# Designing an antibody Fv against an Archangium response regulator

The target is a response regulator transcription factor from Archangium.

Target sequence (residues cited without a prefix): MPIARLAREAGLTPREASILDALSRGRSHKEVATELGVAYFTVTTHVRNLFLKLGVNNRIDALNAVRRARPQAEVGL

Starting Fv (heavy chain H:, light chain L:, each numbered sequentially): VH: EVQLVESGGGLVQPGGSLRLSCAASGFTFSKYAMHWVRQAPGKGLEWVAYIDAGIGETDYADSVKGRFTISADTSKNTAYLQMNSLRAEDTAVYYCSRMEQDPDDNFYLDYWGQGTLVTVSS VL: DIQMTQSPSSLSASVGDRVTITCRASQAILKLLAWYQQKPGKAPKLLIYAISNLQSGVPSRFSGSGSGTDFTLTISSLQPEDFATYYCQSSQEYVTFGQGTKVEIK

A model of the two together, with the target as the first chain:
Amino acid sequence: MPIARLAREAGLTPREASILDALSRGRSHKEVATELGVAYFTVTTHVRNLFLKLGVNNRIDALNAVRRARPQAEVGL
Amino acid sequence: EVQLVESGGGLVQPGGSLRLSCAASGFTFSKYAMHWVRQAPGKGLEWVAYIDAGIGETDYADSVKGRFTISADTSKNTAYLQMNSLRAEDTAVYYCSRMEQDPDDNFYLDYWGQGTLVTVSS
Amino acid sequence: DIQMTQSPSSLSASVGDRVTITCRASQAILKLLAWYQQKPGKAPKLLIYAISNLQSGVPSRFSGSGSGTDFTLTISSLQPEDFATYYCQSSQEYVTFGQGTKVEIK
Repeated sequence: MPIARLAREAGLTPREASILDALSRGRSHKEVATELGVAYFTVTTHVRNLFLKLGVNNRIDALNAVRRARPQAEVGL
Repeated sequence: EVQLVESGGGLVQPGGSLRLSCAASGFTFSKYAMHWVRQAPGKGLEWVAYIDAGIGETDYADSVKGRFTISADTSKNTAYLQMNSLRAEDTAVYYCSRMEQDPDDNFYLDYWGQGTLVTVSS
Repeated sequence: DIQMTQSPSSLSASVGDRVTITCRASQAILKLLAWYQQKPGKAPKLLIYAISNLQSGVPSRFSGSGSGTDFTLTISSLQPEDFATYYCQSSQEYVTFGQGTKVEIK
């Protein structure tokens, strides 16, 4: 299941979801900024916002939070 | 009102250590990135380090990496800069500053402390 | 990393003069450009953020403009309290300051 989709279903914005998805692949904040073509502090600000929305303070807990909010799995076909 | 107060500066010999403090009031510390900026006598401003306590993020200028450590105590609304292996070129006034972000993802240092002087001299 | 180069490094001007300070980035920056004023013995004070947005309490004689790599701070009619050093700052990649421009009384 794509993390970006789970994040959107958990109420994160499209940008927050893209960032969380990149973090799930082991990207640093700097690597995310390069990949998305945005300023470094744009990435860290979106991370802070998504952590606040999810009530967490680290990426592992953020990923677990969107997985726990997951509705029934998307149809495979 | 927003206030930032630096302390802990002083005279130290090369190779020594100091810990600077930045006590914040009037805002929730962990909702902002906090920065240290220094200024050597007669010179310009040089960024040193930042901390975002809300996400556990820190980084450092190359000139201090490995020697300086930034940390925070959110219960005291205070940032710290531990400076080890001090050199003459570290002599400066050290300011802490808050980085504001507006809704359009602009970033700027809107509040500054008064600064604390660190002198590294034999 | 982004380097910020200011010019001139210093200038002399009279009260009432129009003063222009330039700042050049080593690569394009979006709107992540700020200007600060610093008087001797004082902390820097934010004047302008996002190229042209005037910080609250800053006199309207200050203005900022530019795009891409070239940015300008203008003081339309220099006042005695404006003799200070001015810094540009990028937050595109971390925080980077220009070398400063000292504005002195002629």

Every structure and outcome here is a computer prediction, and none has been tested in the lab.

## Trial 1: H:K31D and H:Y50N

With H:K31D and H:Y50N, the Fv ranks far worse than the start, which remains the working design. Originally, the backbone of H:K31 hydrogen-bonds to R48, while H:Y50 lies against Y40 and F41 and hydrogen-bonds to Y40. The variant cannot be placed reliably, so its contacts are unknown. A small polar asparagine may cover those rings poorly, but either substitution could be responsible.

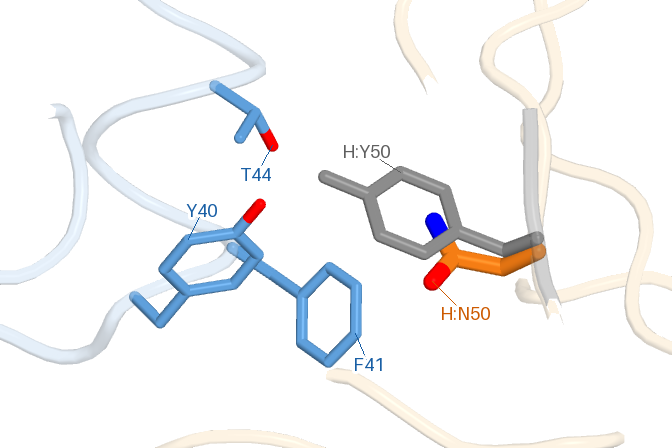
H:Y50N beside Y40, F41 and T44, with the old side chain gray, the new one orange and target residues blue. These views use one predicted model apiece and draw its polar contacts as dashes; the text counts only contacts that most of the models share.

## Trial 2: H:G56S and H:D105W

H:G56S with H:D105W gives a predicted gain, and both enter the working design. In CDR-H2, serine adds a hydrogen bond to the N57 backbone, where glycine has no consistent partner. In CDR-H3, aspartate reaches only T42, whereas tryptophan spreads across T42, T45 and H46. A broad indole plausibly suits this helix face, although its contribution cannot be separated from the serine's.

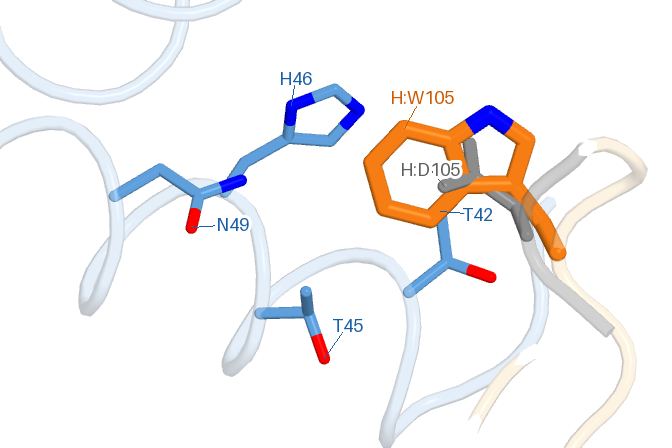
H:D105W with target residues T42, T45, H46 and N49.

## Trial 3: H:F107Y and L:Y94K

The H:F107Y and L:Y94K variant scores below the working design and is dropped. Tyrosine adds hydrogen bonds to F41 and T42 but gives up phenylalanine's contact with T45, and H:W105 loses T42. Meanwhile, L:K94 trades aromatic contact with Y40 and F41 for a positive charge near K30. Repulsion, disturbed packing or both may outweigh the new bonds.

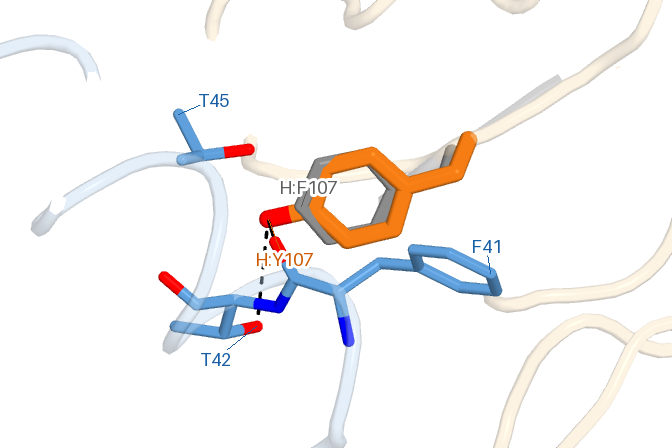
H:F107Y alongside F41, T42 and T45.

## Trial 4: H:G54N and H:M99W

Combining H:G54N and H:M99W brings a predicted loss, so neither is kept. Asparagine settles against R48, and tryptophan meets F41 as methionine does. Around them, L:V95 gains contact with F41, but H:D52 no longer nestles against R48, and Y40 loses both its hydrogen bond to H:Y50 and its contact with L:Y94. The bulkier residue at H:99 may be displacing its neighbors.

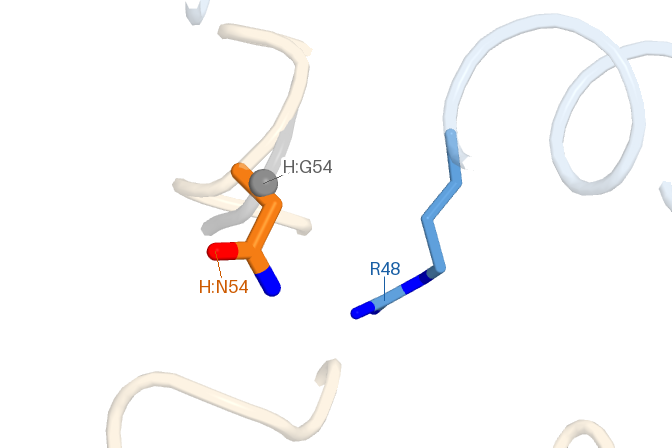
H:G54N next to the target's R48.

## Trial 5: H:D52N and L:Y94F

H:D52N plus L:Y94F ranks far worse, leaving the working design unchanged. H:D52 forms a salt bridge with R48, whereas neutral asparagine holds no lasting contact. At L:94, tyrosine rests on Y40 and F41, but phenylalanine only grazes F41. The lost charge pair is the likelier cause, though it is not tested alone. Similar shape does not make two residues interchangeable.

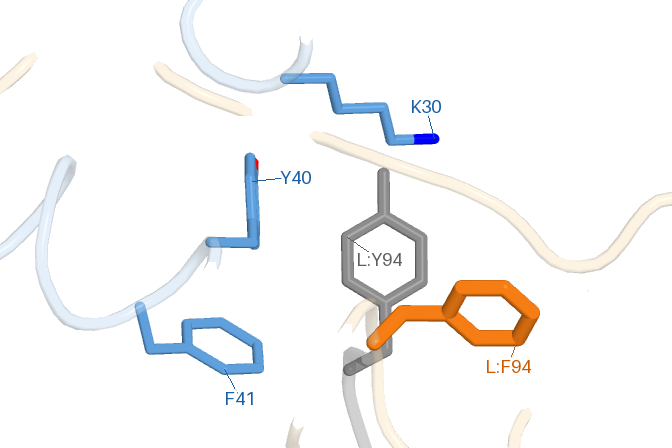
L:Y94F with K30, Y40 and F41.

## Trial 6: H:F107H and L:L32Q

By the model, H:F107H and L:L32Q make the Fv more likely to bind, and both are carried forward. Histidine keeps a ring against F41 and T42 while hydrogen-bonding to T45 and the F41 backbone. Glutamine sits against A39, which leucine hardly reaches, and L:Q92 joins it there.

The pair wins even though H:E57 loses hydrogen bonds to H29 and Y40, and H:Q101 loses its bond to T45. A compact polar ring seems well matched to a patch that mixes an aromatic side chain with threonine hydroxyls, but the glutamine may share the credit.

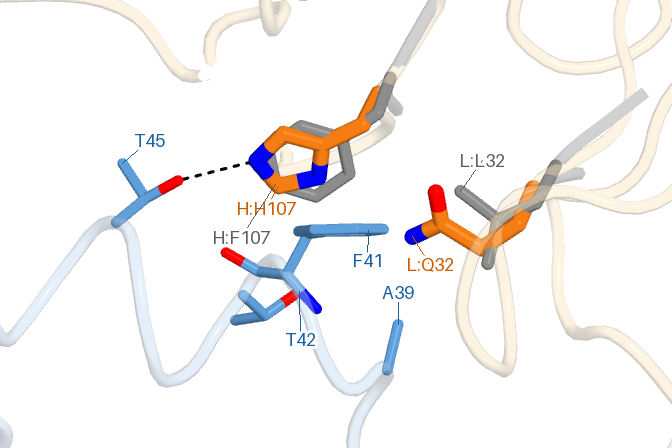
H:F107H and L:L32Q with A39, F41, T42 and T45.

## Trial 7: H:Y32R and H:I55P

Introducing H:Y32R and H:I55P makes the design rank worse, and the pair is discarded. Position H:32 only brushes R48 with either side chain. H:I55 fits among T44, V47, R48 and F51, while proline retains just R48 and F51. Neighboring H:S56 also loses its hydrogen bond to N57, perhaps because proline constrains the loop. A new salt bridge from L:E93 to K30 and contact between L:V95 and F41 do not compensate.

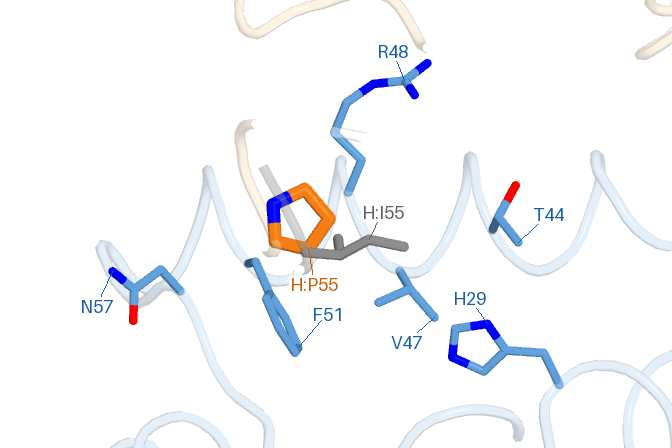
H:I55P among T44, V47, R48, F51 and N57.

## Trial 8: H:G54R and L:Y94G

H:G54R together with L:Y94G scores above the working design and replaces it. Arginine lies along R48, adding contact but bringing like charges together. Glycine at L:94 gives up most of tyrosine's contact with Y40. These local changes do not readily explain the gain.

Elsewhere, H:E57 recovers its hydrogen bonds to H29 and Y40, and H:S56 bonds backbone to backbone with N57. In exchange, H:H35 leaves F41, H:Q101 leaves T45, and H:Y50 loses its hydrogen bond to Y40. One possibility is that the pair lets CDR-H2 seat better overall.

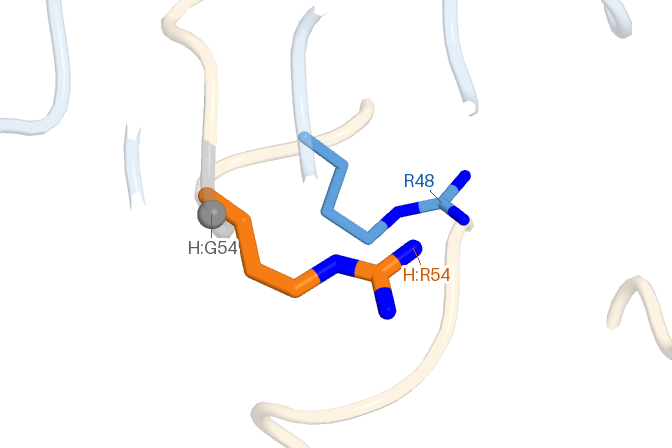
H:G54R beside the target's R48.

## Trial 9: H:W105G and L:G94K

A large predicted loss follows H:W105G and L:G94K, so the working design stands. Glycine leaves only a trace of contact with T42 where the indole covers T42, T45 and H46. Lysine reaches Y40 and the H:Y50 hydrogen bond returns, but the salt bridge between H:D59 and K30 disappears. Uncovering the helix and breaking that charge pair could both contribute.

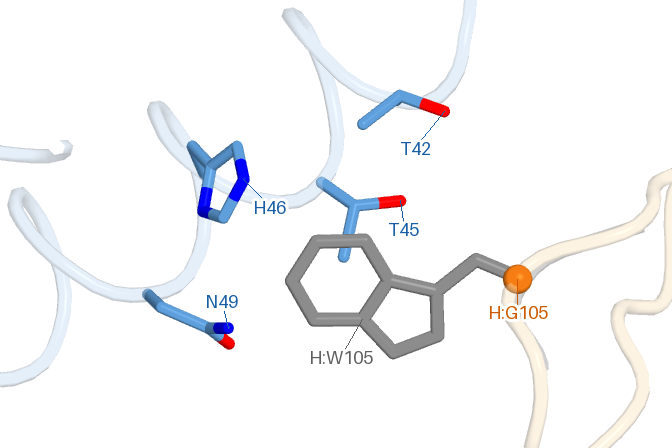
H:W105G with T42, T45, H46 and N49.

## Trial 10: H:W105D and L:Q32L

H:W105D and L:Q32L, both returns to starting residues, rank worse and are not adopted. Aspartate touches and hydrogen-bonds to T42 but misses T45 and H46, and leucine largely withdraws from A39. H:H107 also loses its bond to T45, while H:Q101 gains one to T44. Broad coverage appears to be worth more here than the replacement hydrogen bonds.

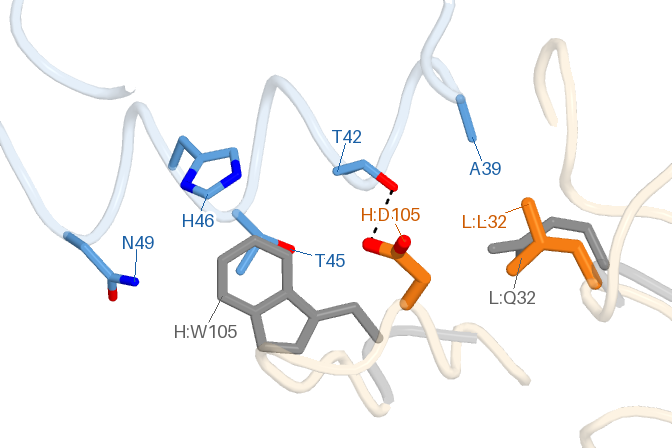
H:W105D and L:Q32L with A39, T42, T45, H46 and N49.

## Trial 11: H:H107W and L:V95F

With H:H107W and L:V95F, the model finds binding far less likely, and the working design is retained. Beforehand, histidine touches F41 and hydrogen-bonds to T45, while valine just skims F41. No dependable arrangement emerges for the variant. Enlarging two side chains near the same target ring may crowd it, but there are no reliable contacts to confirm this.

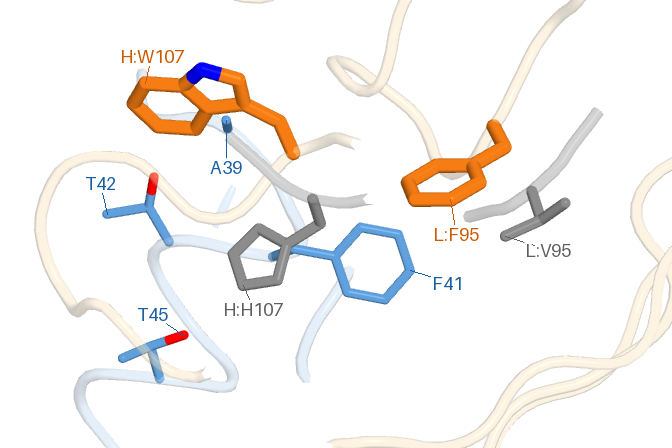
H:H107W and L:V95F with A39, F41, T42 and T45.

## Trial 12: H:M99Y and H:W105L

H:M99Y paired with H:W105L scores far below the working design and is set aside. Tyrosine fails to maintain methionine's contact with F41. Leucine keeps T45 but not T42 or H46, and L:Q32 comes away from A39. Hydrophobicity alone may be insufficient at H:105, and flexible methionine may fit H:99 better than a large ring.

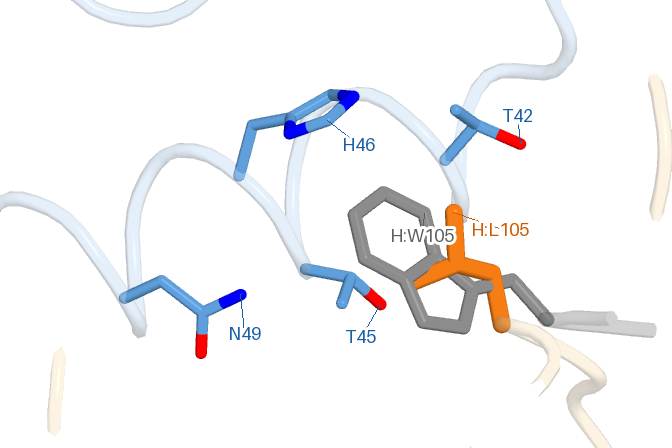
H:W105L alongside T42, T45, H46 and N49.

## Trial 13: H:I55V and L:E93I

For H:I55V and L:E93I, the result is a large predicted loss, and neither goes forward. Valine, one carbon smaller, keeps V47, R48 and F51 but no longer reaches T44. Position L:93 stays at the fringe of K30 and Y40, while H:H35 regains F41 and H:Y50 regains its bond to Y40. Poorer filling or the removal of a negative charge near K30 might matter, but the contacts do not account for so large a drop.

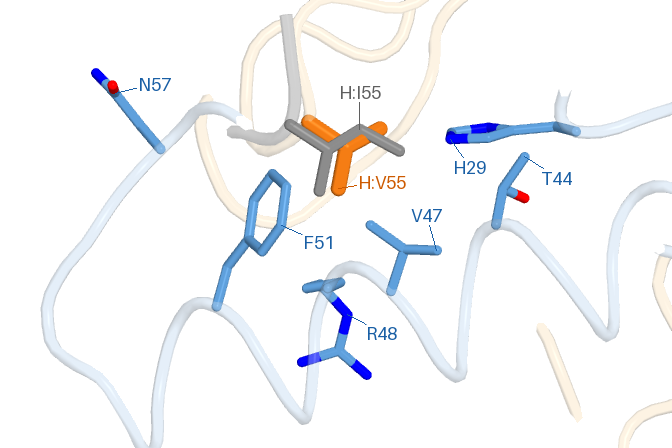
H:I55V among T44, V47, R48 and F51.

## Trial 14: H:Y50L and L:S91A

H:Y50L with L:S91A ranks about level with the working design, which stays in place. Leucine keeps contact with F41 but loses Y40, and alanine meets F41 as serine does. H:Y50 already lacks its hydrogen bond to Y40 in this background, which may explain why a nonpolar replacement is tolerated.

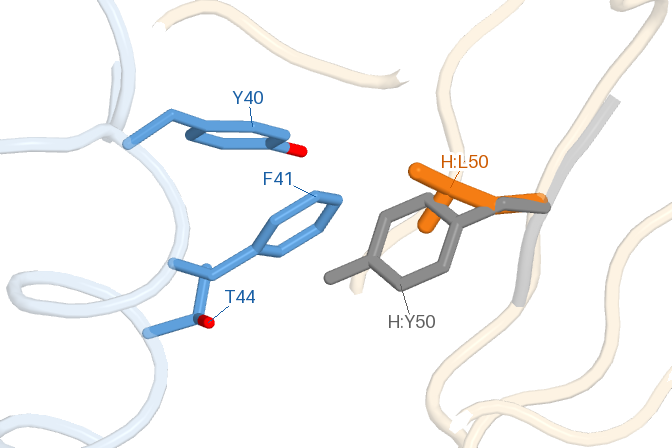
H:Y50L beside Y40, F41 and T44.

## Trial 15: H:D59N and L:L30V

The variant carrying H:D59N and L:L30V ranks far worse and is rejected. H:D59 forms a salt bridge with K30, whereas L:L30 has no regular target partner. The variant's placement is too uncertain to read contacts from. Neutralizing the aspartate is the more obvious suspect, though an indirect effect of the valine remains possible.

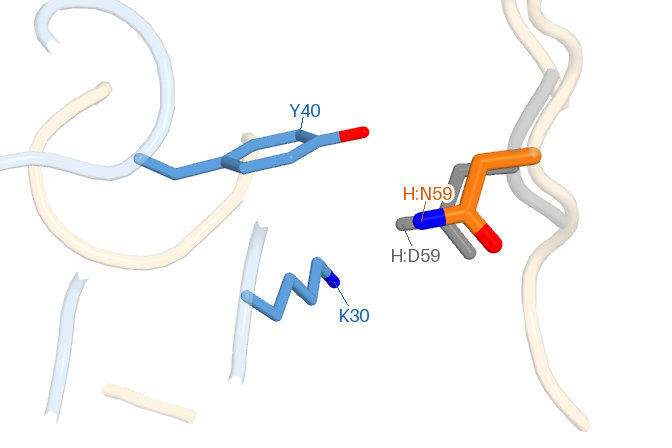
H:D59N near K30 and Y40, with the variant overlaid on the earlier design's pose.

## The final design

The best design is the one from trial 8, which ranks far better than the start and has a confidently predicted interface. It carries H:G54R, H:G56S, H:D105W, H:F107H, L:L32Q and L:Y94G.

Final sequence: VH: EVQLVESGGGLVQPGGSLRLSCAASGFTFSKYAMHWVRQAPGKGLEWVAYIDARISETDYADSVKGRFTISADTSKNTAYLQMNSLRAEDTAVYYCSRMEQDPDWNHYLDYWGQGTLVTVSS VL: DIQMTQSPSSLSASVGDRVTITCRASQAILKQLAWYQQKPGKAPKLLIYAISNLQSGVPSRFSGSGSGTDFTLTISSLQPEDFATYYCQSSQEGVTFGQGTKVEIK

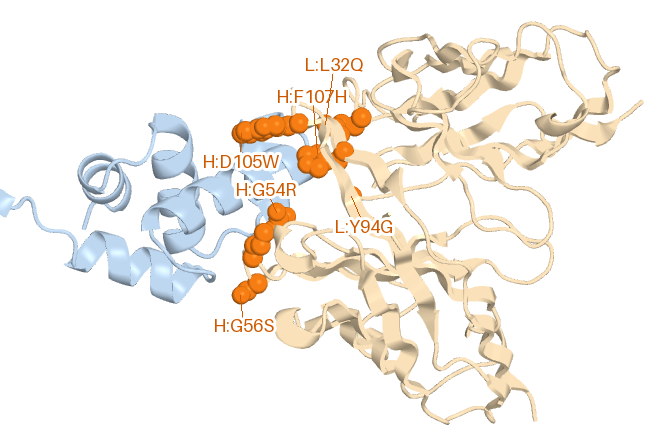
The whole final complex, with the target pale blue, the binder pale orange and side chains that differ from the start as orange spheres.

## What this target wants from a binder

Because substitutions come in pairs, preferences at single positions are inferences. In CDR-H2, the predictions favor acidic residues at H:52 and H:59, facing R48 and K30, and isoleucine at H:55 to fill the patch formed by T44, V47, R48 and F51. H:S56 hydrogen-bonds to N57, and H:E57 to H29 and Y40. Arginine is accepted at H:54 despite the nearby R48, at least alongside glycine at L:94.

In CDR-H3, they favor a broad tryptophan at H:105 over T42, T45 and H46, a compact histidine at H:107 touching F41 and bonding to T45, and a flexible methionine at H:99. Tyrosine or leucine at H:50 and a small residue at L:91 also surround F41, while L:Q32 and L:Q92 cover A39.

The predictions argue against neutralizing either salt-bridging aspartate, shrinking H:I55 or H:W105, putting bulkier rings at H:99 or H:107, and placing lysine at L:94.